# Side-chain changes in a minibinder for glycine cleavage system H protein

The target is glycine cleavage system H protein from Piscirickettsiaceae.

Target sequence: MEPNPDHLRYAPTHEWVSEDDSELTVGITEFAQDQLGDVVYVSLPQPGAQFAAGDVCMFVESVKSASDIHMPVSGTILAVNTELEDSPELINQDAFGDGWIFKVAPDDDASLESLMDSFGYDASLDE

Starting binder sequence: SRLTPDEAREIGEEGGIKDPEGFIRAFRALGIPEELARHLAMAARQVMRAPDTPESRERFERQLERIYRRYEEAVERERQ

Backbone model:
């Protein structure tokens, strides 16, 4: 299993978050994609949609199962990775890179402090 | 026939539905099979949480088309 990048933040539900300026990029971890198996479908959210932190905003479906994806912070969907419509396997192949799923503009009062760093997330997987 | 984007939005607006379970119940009441209803329900929830613009309507229409196409291809594969 590839290591969880140190510059990302993580939810206990296995979403990762990368911050660039005031824009967040969201995907699922290497662990999550490994547990799912071969991804065949993603229900990409609509740009402009608003979700609260912890809301289920989409799902990912594999040959074996499905997993809900939770909004990591309160905010608005800015963009989605439309390549996943035809190439959902990018989630398996490059979960932290080309497998990114959506981008978020966090609400003014949203905080990343409730998310774990890589050390905390790695520890949560050992339990 | 296929559920249209306008029918889906009207169901959500008239029912005050904002969660997938509510949409699933409504779509199944129309006779839509459960697996298809699950996919349509998530799409409907997602669009209802976005501003109602020509762009969101076009994206929603394409999304429904993909959902139906994927479902219908799967059904046809099972029958062969």

All structures and binding outcomes here are computational predictions, and none has been measured.

## Phe60 to Asn

Q: Binder Phe60, in helix 4, only grazes target Gln46. Hypothetically, would changing it to Asn make binding worse or better?

A: Far worse, by prediction, so the starting design remains the reference. The variant cannot be placed reliably on the target. So faint a contact does not explain this; the ring may instead support the binder's own fold.

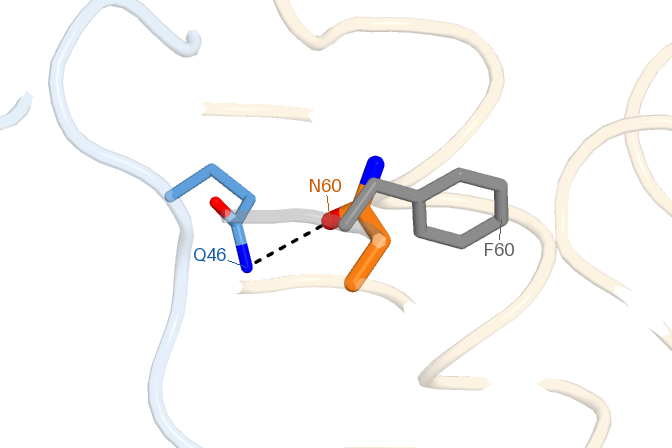
Phe60 to Asn beside target Gln46, with the old side chain in gray, the new one in orange and the target in blue. Each close-up shows one of several predicted models, with close polar atoms joined by dashes; a bond that most other predictions lack is treated as absent in the text.

## Arg59 to Phe

Q: Binder Arg59, in helix 4, hydrogen-bonds to target Gln46 and rests against Pro47. Is changing it to Phe expected to increase affinity?

A: Yes, a large increase is expected, and this variant becomes the reference. The ring lies against target Pro45, Gln46, Pro47 and Val80, a largely nonpolar patch that probably suits it better than a charged group. Nearby, binder Ser56 gains a backbone hydrogen bond to target Gln46 and binder Arg62 a salt bridge with target Glu85, while binder Gln63 loses its bond to the backbone of target Leu44.

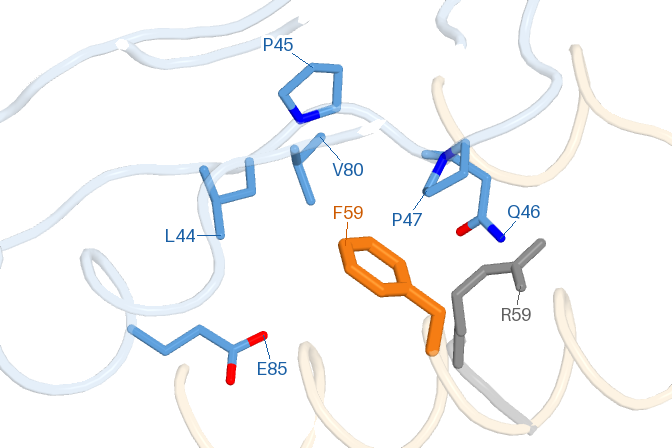
Arg59 to Phe, with target Leu44, Pro45, Gln46, Pro47, Val80 and Glu85.

## Arg66 to Lys

Q: Binder Arg66, in helix 4, touches target Tyr41 and Glu85 and hydrogen-bonds to the backbone of Val42. Does changing it to Lys favour binding or disfavour it?

A: It is predicted to disfavour binding strongly, and Arg stays. Lys forms a salt bridge with target Glu85 but no longer reaches Tyr41 or Val42. Positive charge alone seems insufficient here, where arginine's length and broad hydrogen-bonding tip may matter more.

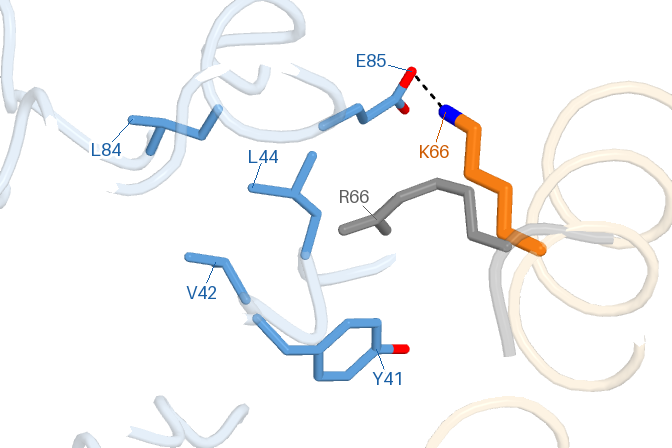
Arg66 to Lys, with target Tyr41, Val42 and Glu85.

## Gln46 to Ala

Q: Binder Gln46, in helix 3, hydrogen-bonds to the target backbone at Ser43 and Cys57 and lies against Pro45. If we introduced Ala, should we expect the binder to improve?

A: No, expect a steep decline; the reference stands. Ala touches only the target's Gln46. A methyl group cannot replace the amide's hydrogen bonds, so the change probably removes a well-fitted bridge between separate stretches of target backbone.

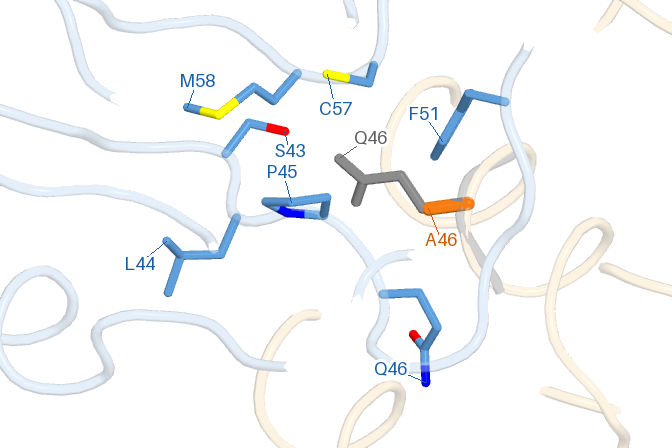
Binder Gln46 to Ala, with target Ser43, Pro45, Gln46 and Cys57.

## Val47 to Phe

Q: Binder Val47, in helix 3, sits against target Gln46. How does changing it to Phe alter recognition of the target?

A: Predicted recognition improves, and Phe47 joins the reference. The ring only brushes target Gln46, so its contacts do not explain the gain. Better packing within the binder is one possibility.

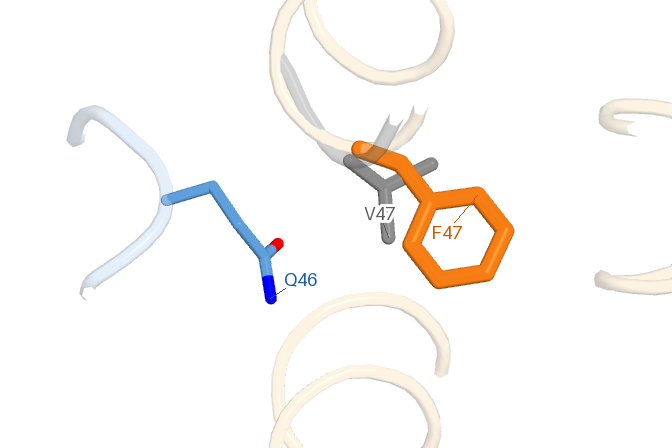
Val47 to Phe, beside target Gln46.

## Arg45 to Met

Q: Binder Arg45, in helix 3, leans on target Phe51 and hydrogen-bonds to the backbone of Val56. Hypothetically, would Met here make binding worse or better?

A: Better, as modelled, and Met45 is carried forward. It keeps the contact with target Phe51 and gives up the hydrogen bond, while binder Arg70 loses touch with target Val40. A flexible, uncharged side chain may suit the aromatic surface well enough to outweigh those losses.

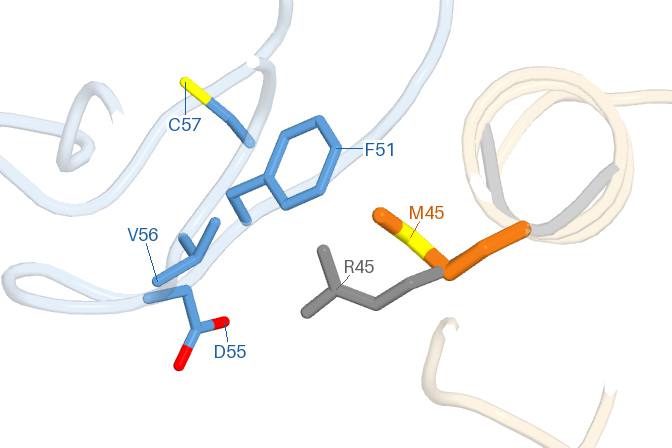
Arg45 to Met, with target Phe51, Asp55, Val56 and Cys57.

## Met42 to Leu

Q: Binder Met42, in helix 3, nestles against target Met58 and Phe59. Is changing it to Leu expected to increase affinity?

A: No; a large decrease is expected, so Met stays. Leu touches target Phe59 but misses Met58. Binder Arg38 also loses its salt bridge with target Glu61, and binder Gln46 its bond to the backbone of target Ser43. The shorter, branched side chain probably fits this strand poorly and unsettles its neighbours.

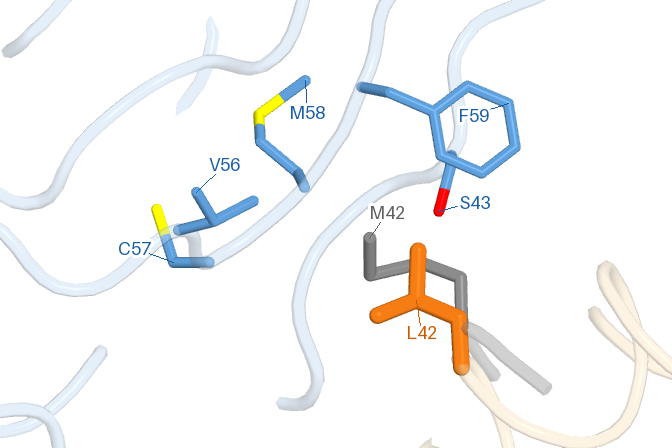
Met42 to Leu, with target Ser43, Met58 and Phe59.

## Phe47 to Tyr

Q: Binder Phe47 makes only glancing contact with target Gln46. Does changing it to Tyr favour binding or disfavour it?

A: Neither, the prediction suggests, and the reference keeps Phe. Tyr meets target Gln46 just as lightly, while binder Arg38 gains contact with target Phe59. The added hydroxyl appears to be tolerated without finding a useful partner.

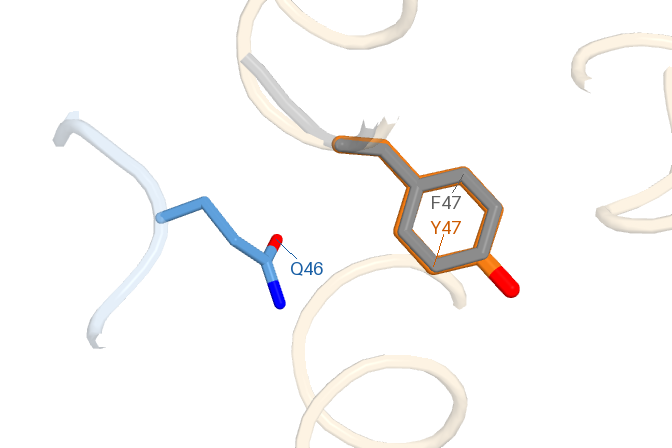
Phe47 to Tyr, beside target Gln46.

## His39 to Phe

Q: Binder His39, in helix 3, lies against target Tyr41 and Phe59 and hydrogen-bonds to Glu61. If we introduced Phe, should we expect an improvement?

A: No, expect no meaningful change; His stays. Phe touches the same target residues without the hydrogen bond. This suggests that either ring can serve beside the target's aromatic side chains, with nonpolar contact perhaps making up for the lost bond.

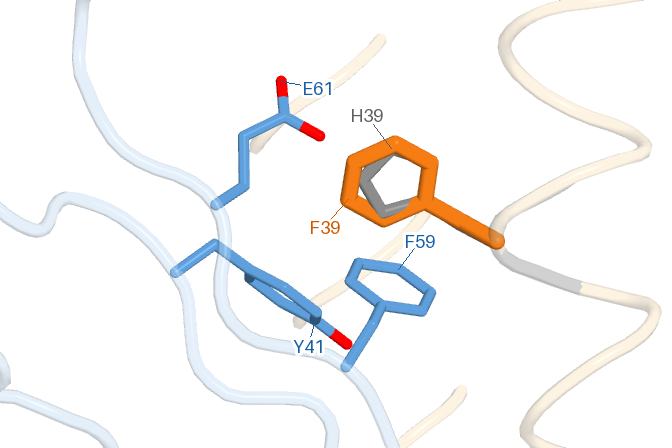
His39 to Phe, with target Tyr41, Phe59 and Glu61.

## Gln46 to Tyr

Q: Binder Gln46 still bridges the target backbone at Ser43 and Cys57, next to Pro45. How does changing it to Tyr alter recognition?

A: Predicted recognition worsens sharply, and Gln is retained. Tyr keeps those backbone bonds, adds a hydrogen bond to target Ser43 and spreads onto target Leu44, Gln46, Phe51 and Met58. Binder Phe59, however, loses contact with target Pro45. The added contacts do not explain the decline, though the bulky ring may crowd a site that glutamine fits well.

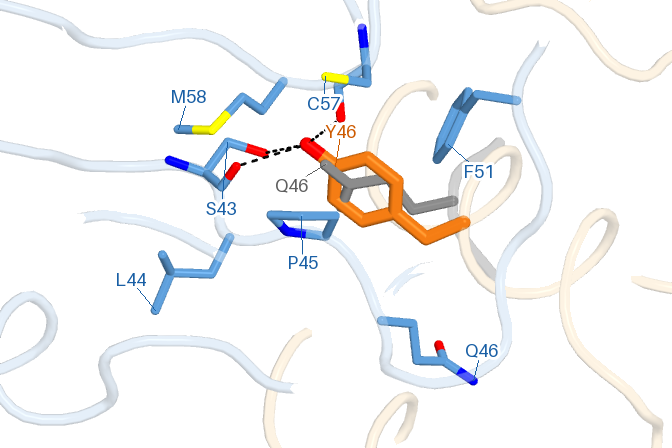
Binder Gln46 to Tyr, with target Ser43, Leu44, Pro45, Gln46, Phe51, Cys57 and Met58.

## Phe59 to Arg

Q: Binder Phe59 covers target Pro45, Gln46, Pro47 and Val80. With Met45 and Phe47 now in the binder, would returning it to Arg make binding worse or better?

A: Far worse, according to the prediction, so Phe remains. No dependable bound arrangement emerges for this variant. The other changes apparently cannot compensate for taking the ring off this nonpolar patch.

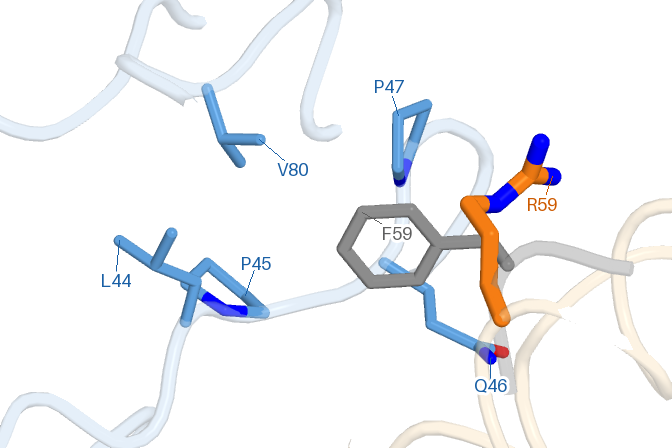
Binder Phe59 to Arg, with target Pro45, Gln46, Pro47 and Val80.

## Ile67 to Tyr

Q: Binder Ile67, in helix 4, scarcely reaches target Tyr41. Is changing it to Tyr expected to increase affinity?

A: No; a decrease is expected, and the reference is unchanged. The new ring does settle against target Tyr41, and binder Phe59 gains contact with target Leu44. These gains leave the outcome unexplained; Ile may simply fit the binder's own structure better.

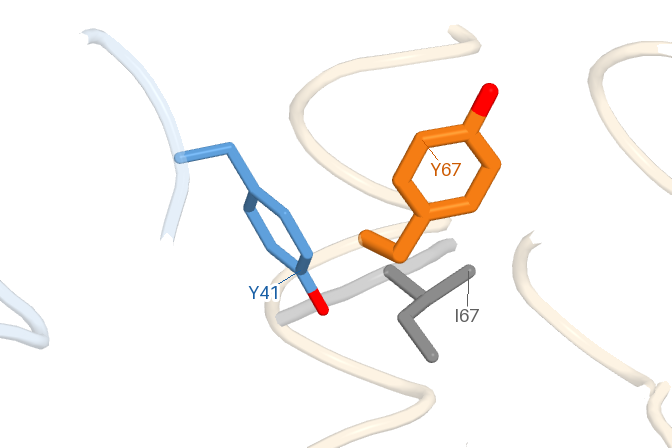
Ile67 to Tyr, beside target Tyr41.

## Pro51 to Thr

Q: Binder Pro51, in the loop between helices 3 and 4, rests on target Gly48. Does changing it to Thr favour binding or disfavour it?

A: Neither, it seems from the modelling, and Pro stays. Thr makes no consistent contact with the target, and binder Ala50 loses touch with target Gln46. Those particular contacts probably contribute little.

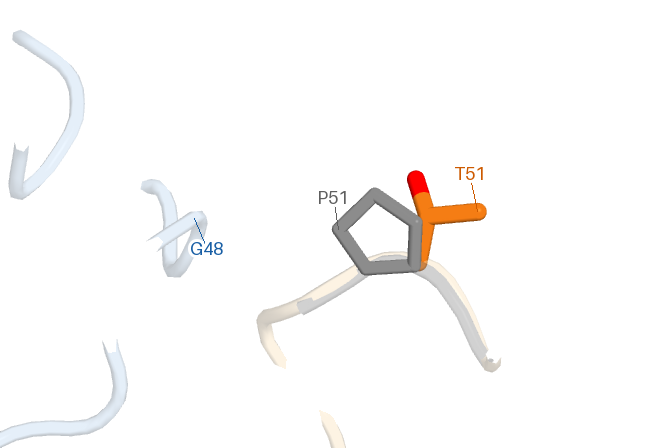
Pro51 to Thr, beside target Gly48.

## Arg38 to Lys

Q: Binder Arg38, in helix 3, forms a salt bridge with target Glu61. If we introduced Lys, should we expect the binder to improve?

A: No, expect about the same result, so Arg is kept. Lys loses the salt bridge and only skims target Phe59. The bridge looks dispensable, perhaps because binder His39 and Arg70 also engage target Glu61.

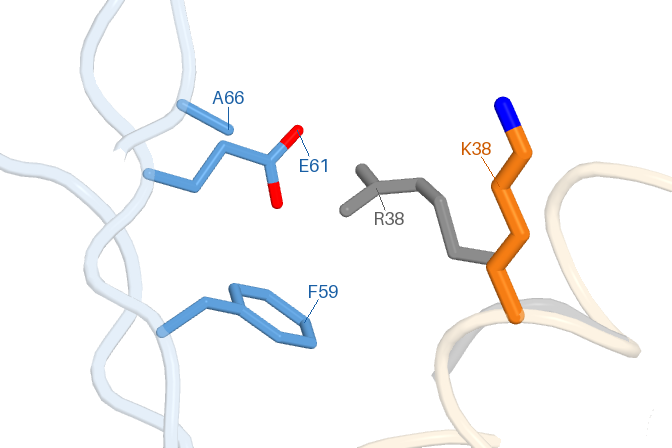
Arg38 to Lys, with target Phe59, Glu61 and Ala66.

## Ala50 to Trp

Q: Binder Ala50, in the loop after helix 3, tucks against target Gln46, Gly48 and Ala49. How does changing it to Trp alter recognition?

A: Computed recognition becomes far worse, and Ala stays. The variant has no trustworthy placement on the target. The binder and target loops approach closely here, probably leaving too little room for an indole ring.

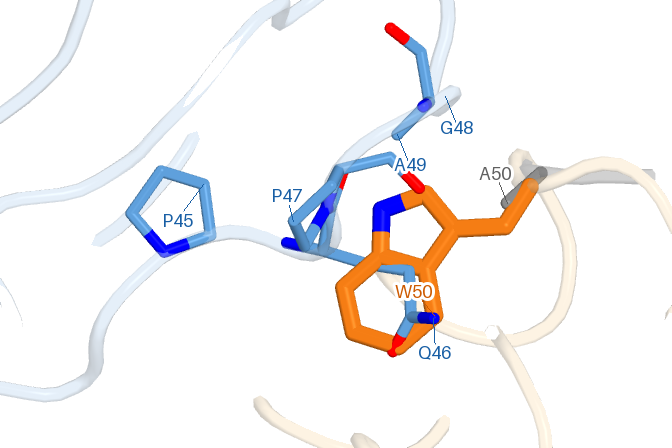
Ala50 to Trp, laid onto the reference's pose, with target Gln46, Gly48 and Ala49.

## Ala50 to Leu

Q: Binder Ala50 meets target Gln46, Gly48 and Ala49 with only a methyl for a side chain. Hypothetically, would Leu make binding worse or better?

A: Worse, as predicted, so the reference holds. Leu touches the same target residues, but its neighbours pay: binder Arg49 loses a hydrogen bond to the backbone of target Gln50, binder Pro51 leaves target Gly48, and binder Ser56 loses its bond to target Gln46. New bonds from binder Gln63 and Arg66 to the target backbone do not make up the difference. The extra bulk likely displaces the loop.

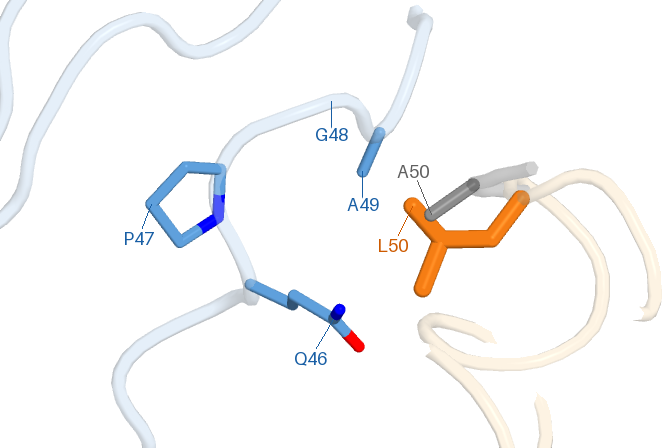
Ala50 to Leu, with target Gln46, Pro47, Gly48 and Ala49.

## Arg49 to Ala

Q: Binder Arg49, at the end of helix 3, touches target Ala49 and Phe51 and forms a salt bridge with Asp55. Its side chain and backbone both hydrogen-bond to the backbone of target Gln50. Does changing it to Ala favour binding or disfavour it?

A: Neither, by prediction, and Arg stays. Ala loses the salt bridge and the side-chain hydrogen bond, but keeps the packing and the bond between backbones. What matters at this position thus appears to lie in or near the main chain.

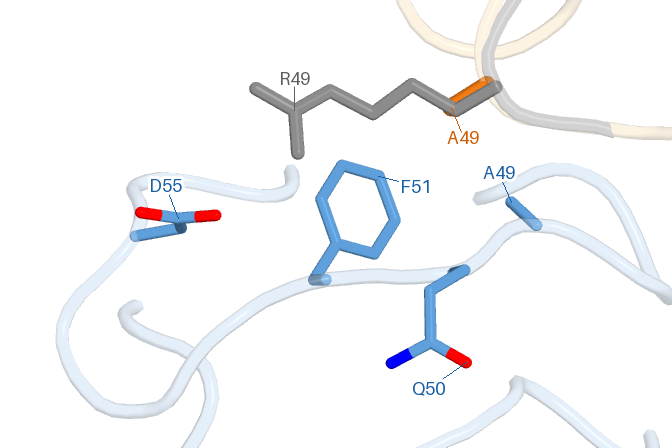
Binder Arg49 to Ala, with target Ala49, Gln50, Phe51 and Asp55.

## What this target wants from a binder

The best design in the series carries Arg45 to Met, Val47 to Phe and Arg59 to Phe. It is predicted to be far better than the start, and its interface is modelled with confidence.

Final binder sequence: SRLTPDEAREIGEEGGIKDPEGFIRAFRALGIPEELARHLAMAAMQFMRAPDTPESREFFERQLERIYRRYEEAVERERQ

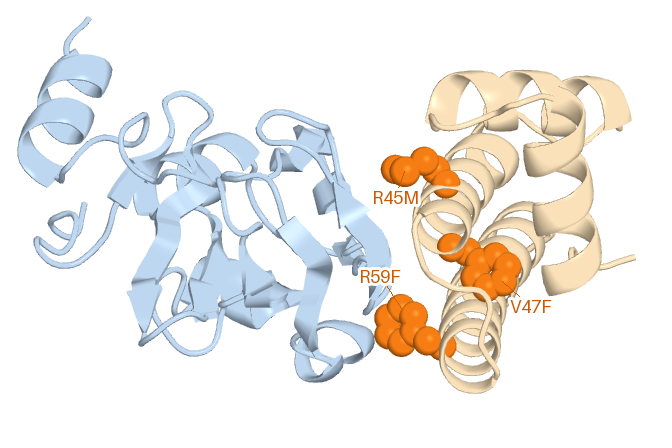
The whole final complex, with the target in pale blue, the binder in pale orange and the side chains that differ from the start as orange spheres.

The predictions favour an interface carried by binder helices 3 and 4. Its nonpolar contacts call for Phe at binder position 59, over target Pro45, Pro47 and Val80; Met at 42, reaching target Met58 and Phe59; and Met at 45, against target Phe51. Its polar anchors are binder Gln46 and Arg66, both hydrogen-bonded to the target backbone. Binder position 47 does well with Phe or Tyr, for reasons the contacts leave open, and position 50 is best kept small.

The binder is predicted to tolerate Lys38, Phe39, Ala49 or Thr51, each tried alone, so not every salt bridge or hydrogen bond needs preserving. The predictions argue against bulk at binder position 50, Ala or Tyr at 46, Arg at 59, Asn at 60 and Tyr at 67. They also disfavour the seemingly mild Met42 to Leu and Arg66 to Lys, suggesting that reach and shape count here as well as chemical class.